# Shaping a nanobody against a bacterial GAF domain-containing protein

The target is a bacterial GAF domain-containing protein, possibly just one domain of it. The binding site spans helical surfaces and neighbouring loops.

Target sequence: MTHALNLTLPLKQDRASKDMLRGLAENFANTVQPEIERALKESRIVHFARVLVIDDKYIQVITEYEGDHQEYTEFFRDKLTPVFAAIFALAEEAPDVNDTNKFWDYAKKHNVHSLGMATDGALDFSGSPAGWLFSAYDHKTVRTLQDALVHAG

Starting nanobody: EVQLVESGGGVVQPGGSLRLSCAASGFTLSKYVMSWVRQAPGKGPEWVSWILGELGLKFYADSVKGRFTISRDNSKNTLYLQMNSLRPEDTALYYCARDKQNRKEFEPEYSSQGTLVTVSS

The predicted pose of the binder on its target:
């Protein structure tokens, strides 16, 4: 099943935090992006990912990924914890990312549910039907697609 | 006990350089947002540089970009501020600080006592 994560975190609005946000944005390509890209490539379960800032009020982490929620969770806890620590430093009331329960409670609180309903039976983290995520390739896995491309070439 | 002890201040001519050090004890420096803060005579505090978490992302106030460099040595649990091309307006008391996490705004919870930097001709 393919899942849509839209983690939308409210940003701290004091002057120091806004300066840090500008610095993060200016240096993102050189410092954060390569770490995210390496981890995502290694996973072979993420189709698309992006990080956005909206009106200096929110930072969004948006991913389309597949597989078990626990497998996804364990992978990103291990591989992207330092990246989430950096993002959480800018977010309001963010916990220590190494506190597993508080990390998930915060992420679940700020996950934005998509409009509509999943057509592949996907469930969100609370076990309710997930919102709509369209797949042009019938929700085929990253591994299936990558393996097909290797054999084709 | 959390302690932050800074050193390296002094008097320098315009265009000169200084390197500030901040030795941390009682915690692992790389696990926190650490900053350098300055306070000029008669003015409020100004955050001049930050280094962020284990990724070591570095941020600077516009007033010091290109002239100041924050760094750390994790083996010595020590934070540094390399200050180049110093100007008279950089004259201030400089101190290091550790951020208090899980708050609605950036908030230091520990800071050093400060070291005076004077830039004069």
């Amino acid at each position: 099943m393919t899942h849509a994560l839209n983690l939308t975190l409210p940003l701290k609005q004091d002057r120091a935090s806004k300066d840090m946000l500008r610095g993060l944005a200016e240096n993102f390509a050189n410092t954060v992006q390569p770490e995210i890209e390496r981890a995502l490539k290694e996973s072979r379960i993420v189709h698309f990912a992006r990080v956005l800032v909206i009106d200096d009020k929110y930072i969004q982490v948006i991913t389309e990924y597949e597989g078990d929620h626990q497998e996804y969770t364990e992978f990103f806890r291990d591989k992207l914890t330092p990246v989430f620590a950096a993002i959480f430093a800018l977010a309001e009331e963010a916990p220590d990312v190494n506190d597993t329960n508080k990390f998930w409670d915060y992420a679940k609180k700020h996950n934005v549910h998509s409009l509509g309903m999943a057509t592949d039976g996907a469930l969100d983290f609370s076990g309710s039907p997930a919102g709509w995520l369209f797949s042009a390739y019938d929700h085929k896995t990253v591994r299936t697609l990558q393996d097909a491309l290797v054999h084709a070439g | 006990e959390v302690q932050l002890v800074e050193s390296g201040g002094g008097v320098v001519q315009p265009g000169g350089s200084l390197r500030l050090s901040c030795a941390a004890s009682g915690f692992t420096l790389s696990k926190y947002v650490m900053s350098w803060v300055r306070q000029a005579p008669g003015k409020g505090p100004e955050w001049v540089s930050w280094i962020l978490g284990e990724l070591g992302l570095k941020f600077y106030a516009d007033s010091v970009k290109g002239r100041f460099t924050i760094s750390r040595d994790n083996s010595k649990n020590t934070l540094y501020l390399q200050m180049n091309s110093l100007r008279p307006e950089d004259t201030a008391l400089y101190y290091c600080a550790r951020d208090k996490q899980n708050r609605k705004e950036f908030e230091p919870e520990y800071s050093s006592q400060g070291t005076l930097v004077t830039v004069s001709s």

Every gain, loss or unchanged result below, like every structure, is computed rather than measured. Residues are numbered sequentially along each chain, not by an antibody scheme. All substitutions are in the nanobody, and each variant is compared with its parent, the best design so far.

## 1. Gln101Asn

What happens when Gln101Asn shortens an amide side chain?

Prediction: Modelled affinity is about unchanged, so the starting design stays the parent. Binder Gln101 has no consistent partner, whereas asparagine rests against target Asp96. The added contact brings no evident benefit.

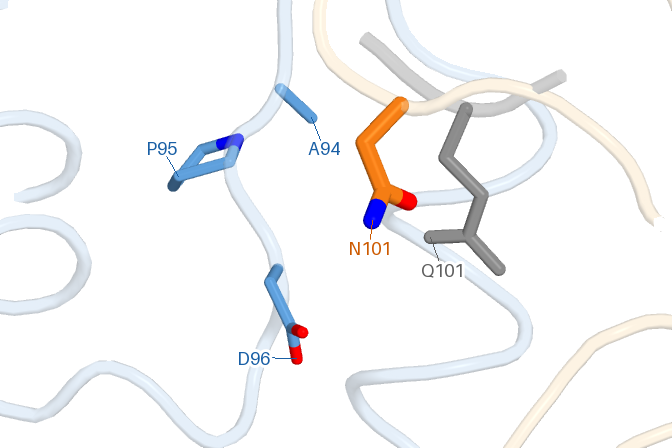
Gln101Asn near target Ala94, Pro95 and Asp96, with the old side chain gray, the new one orange and target residues blue. Each close-up shows one of several predicted models, with close polar atoms joined by dashes; the text follows the consensus of the predictions, so the two can differ.

## 2. Glu105Leu

How does Glu105Leu, an exchange of charge for hydrocarbon, affect binding?

Prediction: Computed affinity falls sharply, and the variant is dropped. Binder Glu105 lies against target Asp14, but with leucine the nanobody cannot be placed reliably. A hydrophobic group may be poorly suited to this polar neighbour.

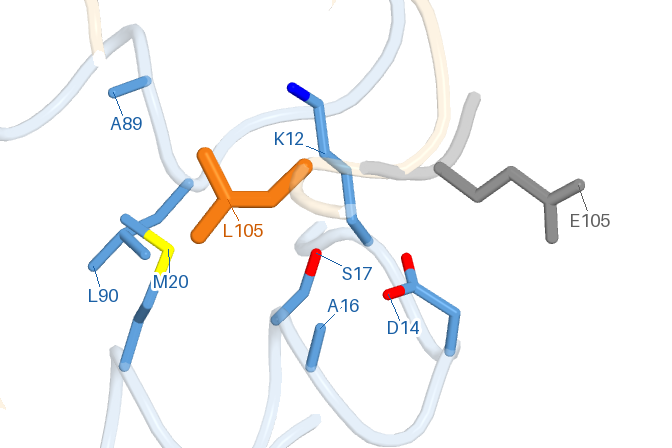
Glu105Leu laid onto the parent's pose, near target Lys12, Asp14 and Ala16.

## 3. Phe106Arg

What follows when Phe106Arg replaces an aromatic ring with a long, basic side chain?

Prediction: The modelled interface improves, and this variant becomes the parent. Binder Phe106 touches target Ala16 and Met20 and makes a backbone hydrogen bond to Asp14. Arginine keeps the Met20 and Asp14 interactions and adds hydrogen bonds to target Ser17 and the Ala89 backbone.

These bonds plausibly outweigh the nearby positive charge of target Lys12 and two losses elsewhere: binder Leu57's contact with target Val32, and binder Lys65's salt bridge with target Glu26.

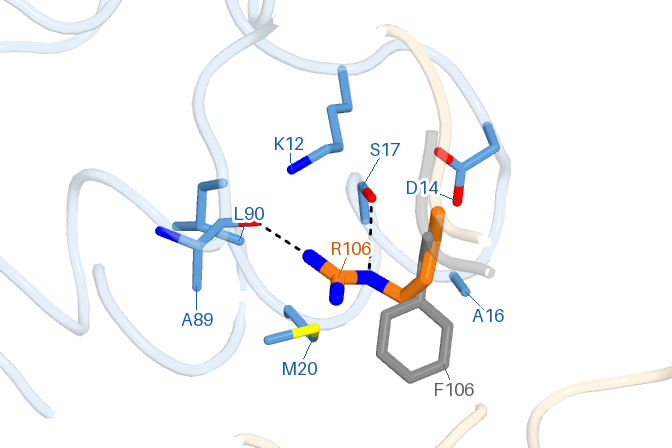
Phe106Arg among target Lys12, Asp14, Ser17, Met20 and Ala89.

## 4. Gln101Asn

What does Gln101Asn do in the new parent?

Prediction: The substitution is expected to be harmless but no help, and is not kept. Here binder Gln101 has a backbone hydrogen bond to target Lys12, which asparagine exchanges for contact with target Pro95 and Asp96. Gains and losses appear to cancel.

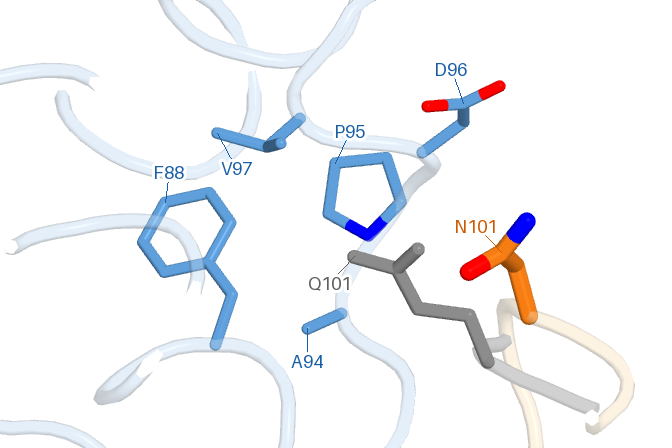
Gln101Asn beside target Phe88, Pro95 and Asp96.

## 5. Leu52Ile+Gln101Asn+Glu105Arg

How do Leu52Ile+Gln101Asn+Glu105Arg act together?

Prediction: The variant is expected to bind more tightly, and all three substitutions are carried forward. Binder Leu52 touches only target Ala86, while isoleucine also reaches Met20 and Ala85. Binder Asn101 retains the backbone bond to target Lys12, and binder Arg105 replaces a negative charge with a positive one beside target Asp14.

Elsewhere, binder Lys65 regains its salt bridge and binder Arg103 gains a backbone bond to target Lys12. Fuller packing and better charge matching are both plausible causes, but no single substitution can be credited.

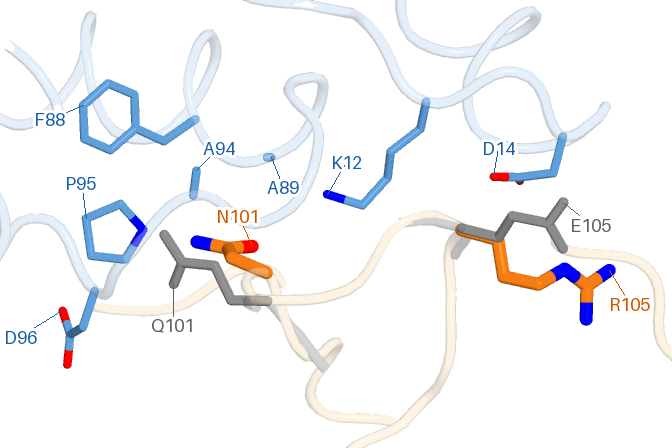
Gln101Asn and Glu105Arg with target Lys12, Asp14, Pro95 and Asp96.

## 6. Leu55His

What is the effect of introducing a polar ring through Leu55His?

Prediction: The modelled interface deteriorates badly, so leucine stays. Binder Leu55 rests on target Glu35 and Pro82, while histidine keeps only Glu35. The backbone bonds from binder Asn101 and Arg103 to target Lys12 also disappear. Nonpolar packing against the proline seems valuable.

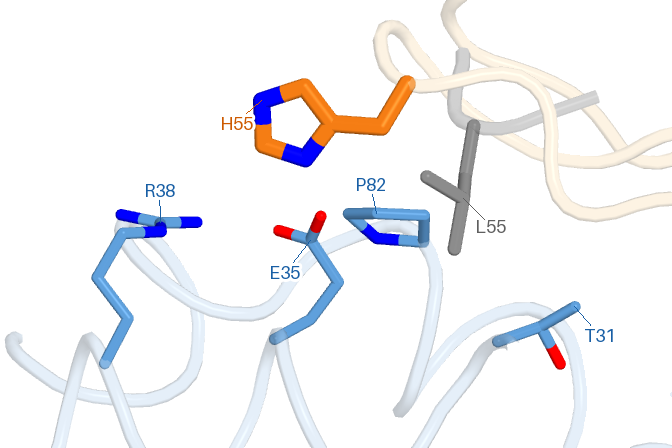
Leu55His near target Thr31, Glu35, Arg38 and Pro82.

## 7. Asn101Asp

Does it matter when Asn101Asp turns an amide into an acid?

Prediction: Computed affinity falls, and the parent is retained. Binder residue 101 loses its backbone bond to target Lys12 and lies against target Pro95 and Asp96. Repulsion between the two aspartates probably contributes.

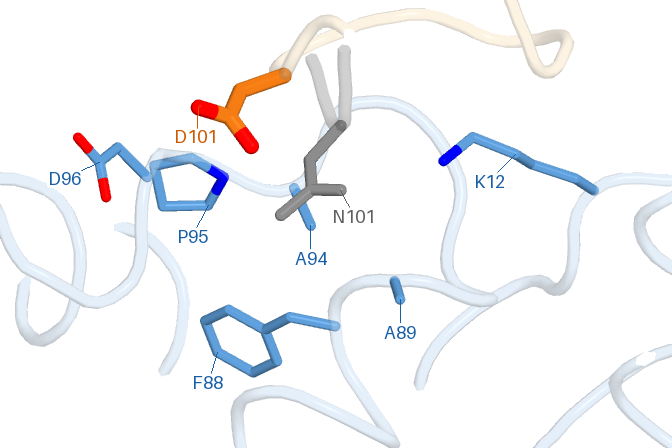
Asn101Asp with target Lys12, Pro95 and Asp96.

## 8. Phe59Arg+Arg105Lys+Arg106Ser

How does the complex respond to Phe59Arg+Arg105Lys+Arg106Ser?

Prediction: The set is expected to destabilize it severely and is discarded. In the parent, binder Phe59 covers target Gly23 and Leu24, binder Arg105 meets target Asp14, and binder Arg106 bonds to target Asp14, Ser17 and Ala89. The variant has no trustworthy bound arrangement. Serine is probably too short to span arginine's partners, though any of the three changes could be responsible.

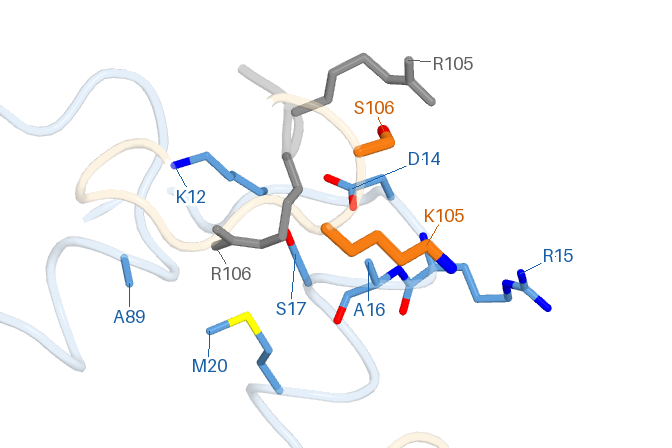
Arg106Ser and Arg105Lys laid onto the parent's pose, near target Asp14, Ser17, Met20 and Ala89.

## 9. Ile52Ala+Asn102Tyr+Arg103Asn

What comes of Ile52Ala+Asn102Tyr+Arg103Asn?

Prediction: Modelled affinity falls steeply, leaving the parent in place. Binder Ile52 normally sits against target Met20, Ala85 and Ala86, while binder Asn102 and Arg103 pair their backbones with target Ala94 and Glu93, respectively. The variant's placement is too uncertain to show what survives. Lost hydrophobic bulk or a disturbed loop could each be at fault.

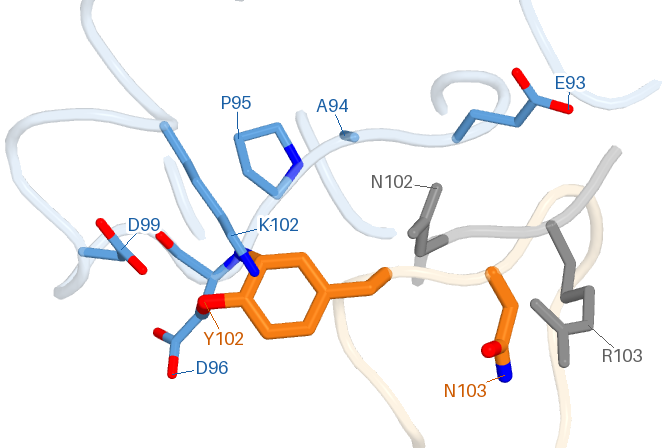
Arg103Asn and Asn102Tyr near target Glu93, Ala94, Pro95 and Asp96.

## 10. Trp50Ser+Leu55Val+Arg106Gly

What happens with the smaller residues of Trp50Ser+Leu55Val+Arg106Gly?

Prediction: This variant is expected to bind far more weakly and is set aside. The parent uses Trp50 to cover target Ala16, Asp19 and Met20, Leu55 to meet target Glu35 and Pro82, and Arg106 for its hydrogen-bond network. No dependable binding geometry emerges for the variant. Shrinking all three likely removes too much contact surface, but their shares cannot be separated.

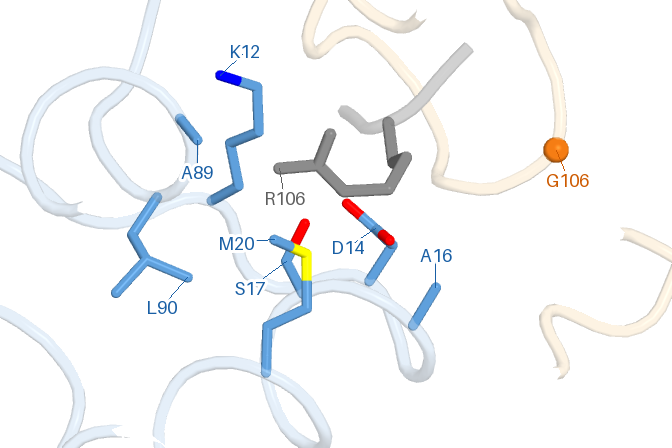
Arg106Gly laid onto the parent's pose, near target Asp14, Ser17, Met20 and Ala89.

## 11. Phe59Val

How does Phe59Val, trading a ring for a small branched group, fare?

Prediction: Computed affinity holds about level, and the parent keeps phenylalanine. Valine still touches target Gly23 but loses Leu24. Binder Leu57 picks up target Leu24 and Asn27, which may compensate.

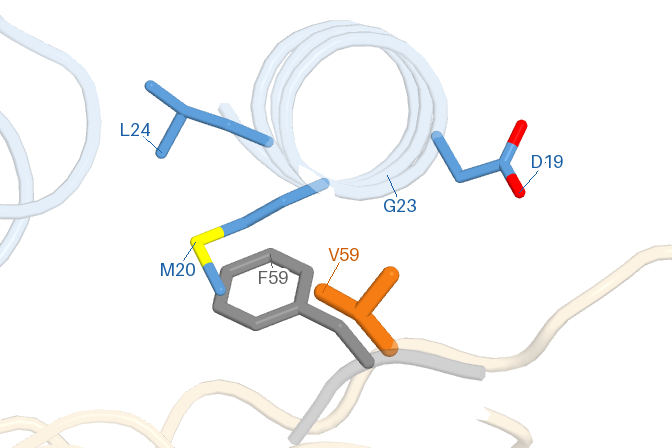
Phe59Val beside target Asp19, Met20, Gly23 and Leu24.

## 12. Arg103Ala

What results when Arg103Ala trims a charged side chain to a methyl group?

Prediction: Modelled affinity rises, making this the new parent. Binder residue 103 keeps its backbone pairing with target Glu93 and loses its backbone bond to target Lys12. The pairing evidently needs no long side chain, but the contacts do not explain the gain.

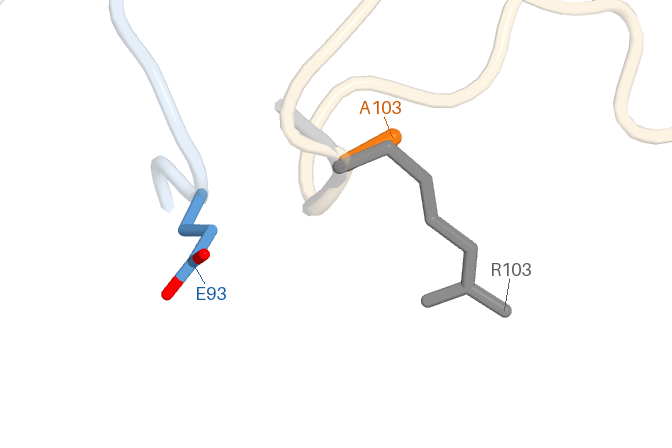
Arg103Ala next to target Glu93.

## 13. Leu57Asp

How does the interface take the acid introduced by Leu57Asp?

Prediction: The substitution is computed to be very harmful and is rejected. Like leucine, aspartate touches target Thr31, and it even adds a hydrogen bond to it. Binder Tyr32 also gains one to target Asp96. The cost of stripping water from a carboxylate may exceed what these bonds return.

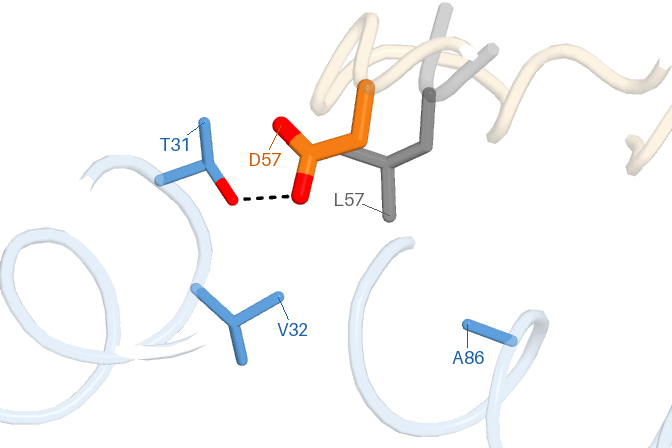
Leu57Asp near target Thr31, Val32 and Ala86.

## 14. Leu55Gln+Phe59Leu+Lys100Ala

What is the combined effect of Leu55Gln+Phe59Leu+Lys100Ala?

Prediction: The modelled interface deteriorates greatly, and none is kept. Binder Leu59 adds target Met20 and Asn27 to phenylalanine's contacts, and binder Ala100 makes a backbone bond to target Lys12, which lysine only grazes. However, binder Gln55 loses target Pro82, and binder Arg106 loses its bond to target Ser17. The Pro82 loss echoes Leu55His, although its effect is not isolated here.

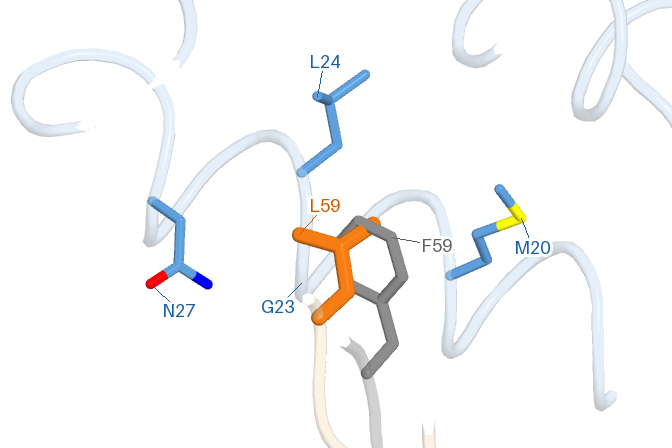
Phe59Leu with target Met20, Gly23, Leu24 and Asn27.

## 15. Ile52Leu+Asn101Pro+Ala103Arg

Where does Ile52Leu+Asn101Pro+Ala103Arg, two reversions and a proline, lead?

Prediction: Much weaker binding is expected, so the parent stands. Binder Leu52 gives up target Ala85, while binder Arg103 preserves the pairing with target Glu93. Binder Pro101 touches target Asp96 in place of the backbone bond to Lys12. Proline may distort the loop, but the reversions could also contribute.

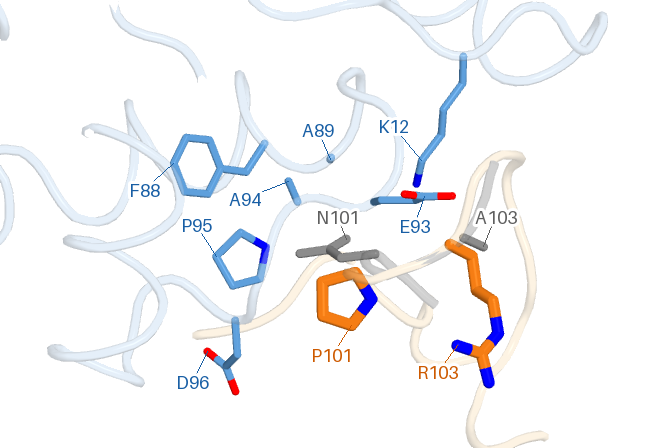
Asn101Pro and Ala103Arg near target Lys12, Glu93 and Asp96.

## 16. Leu57Gly

What does removing a side chain through Leu57Gly do?

Prediction: Computed affinity falls a long way, and leucine is retained. Glycine scarcely reaches target Thr31, against which leucine packs. Lost packing and a more flexible backbone are both likely costs.

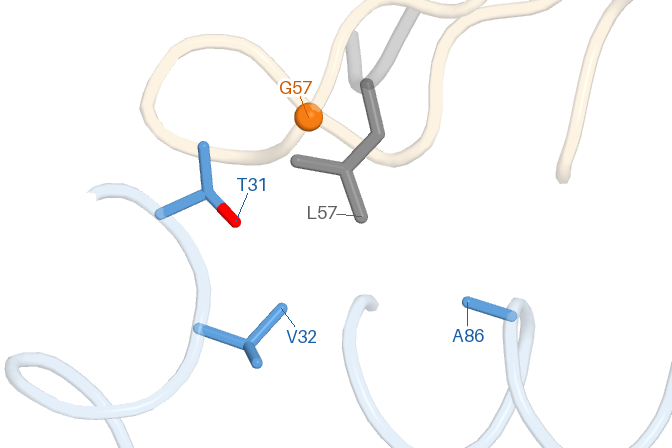
Leu57Gly beside target Thr31, Val32 and Ala86.

## 17. Leu57Thr

How does the small polar side chain of Leu57Thr compare?

Prediction: It is expected to destabilize the complex and is not adopted. Threonine loses target Thr31 without finding another lasting partner, and binder Arg106 loses its bond to target Ser17. Together with aspartate and glycine, this suggests a need for both reach and nonpolar character.

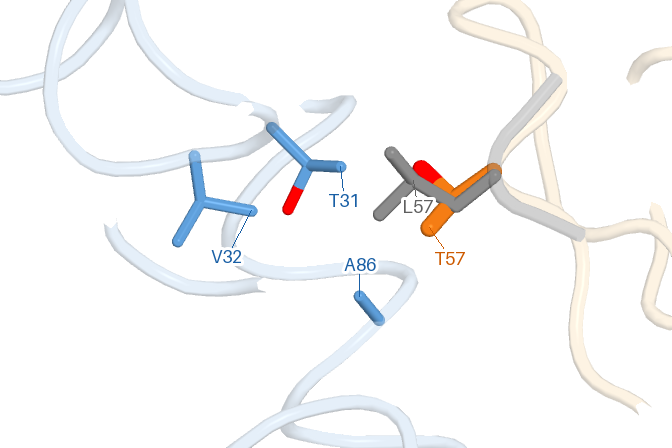
Leu57Thr with target Thr31, Val32 and Ala86.

## 18. Leu55Ile+Asn101Ser+Arg105Asp

What do Leu55Ile+Asn101Ser+Arg105Asp add up to?

Prediction: The combination is modelled as harmful and is left behind. Binder Ile55 preserves contact with target Glu35 and Pro82. Binder Ser101 leaves target Lys12 for Pro95 and Asp96, bonding to the latter's backbone. Binder Asp105 puts a negative charge beside target Asp14, and binder Lys104 loses its salt bridge with target Glu93. Poorer electrostatics is a reasonable, unproven explanation.

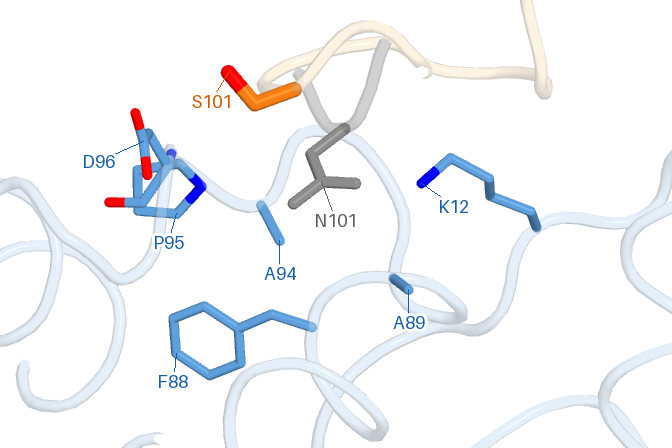
Asn101Ser near target Lys12, Pro95 and Asp96.

## Which design comes out best?

The design from variant 12 is best, with a predicted affinity far above that of the start and a confidently modelled interface. It carries Leu52Ile+Gln101Asn+Arg103Ala+Glu105Arg+Phe106Arg.

Final nanobody: EVQLVESGGGVVQPGGSLRLSCAASGFTLSKYVMSWVRQAPGKGPEWVSWIIGELGLKFYADSVKGRFTISRDNSKNTLYLQMNSLRPEDTALYYCARDKNNAKRREPEYSSQGTLVTVSS

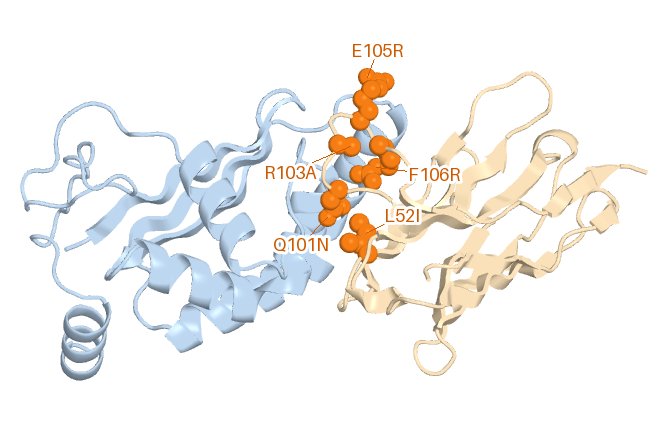
The final complex, with the target pale blue, the nanobody pale orange and side chains that differ from the start as orange spheres.

## What does this target want from a binder?

Along the helices, the predictions favor substantial nonpolar side chains. Binder Trp47 and Trp50 cover target Ala16, with Trp50 also meeting target Met20. Binder Ile52 fits against target Met20, Ala85 and Ala86, binder Leu55 against target Glu35 and Pro82, and binder Leu57 against target Thr31. Binder position 59 is more forgiving, accepting valine as well as phenylalanine. Binder Asp62 adds a salt bridge to target Arg22.

Toward the loops, they favor hydrogen bonds and matched charges. Arginine at binder position 106, which links target Asp14, Ser17 and Ala89, helps on its own. Binder Asn101 bonds to target Lys12, and binder Asn102 and Ala103 pair with the target backbone at Ala94 and Glu93, with alanine preferred to arginine at 103. Binder Lys104 and Arg105 face the acidic target residues Glu93 and Asp14, though their individual value is untested.

The predictions argue against polar replacements for binder Leu55, and small or polar ones for Leu57. They also disfavor aspartate at binder position 101 and leucine at 105. Aspartate at 105, proline at 101 and short residues at 50, 52 or 106 look risky too, but that evidence comes only from combined substitutions.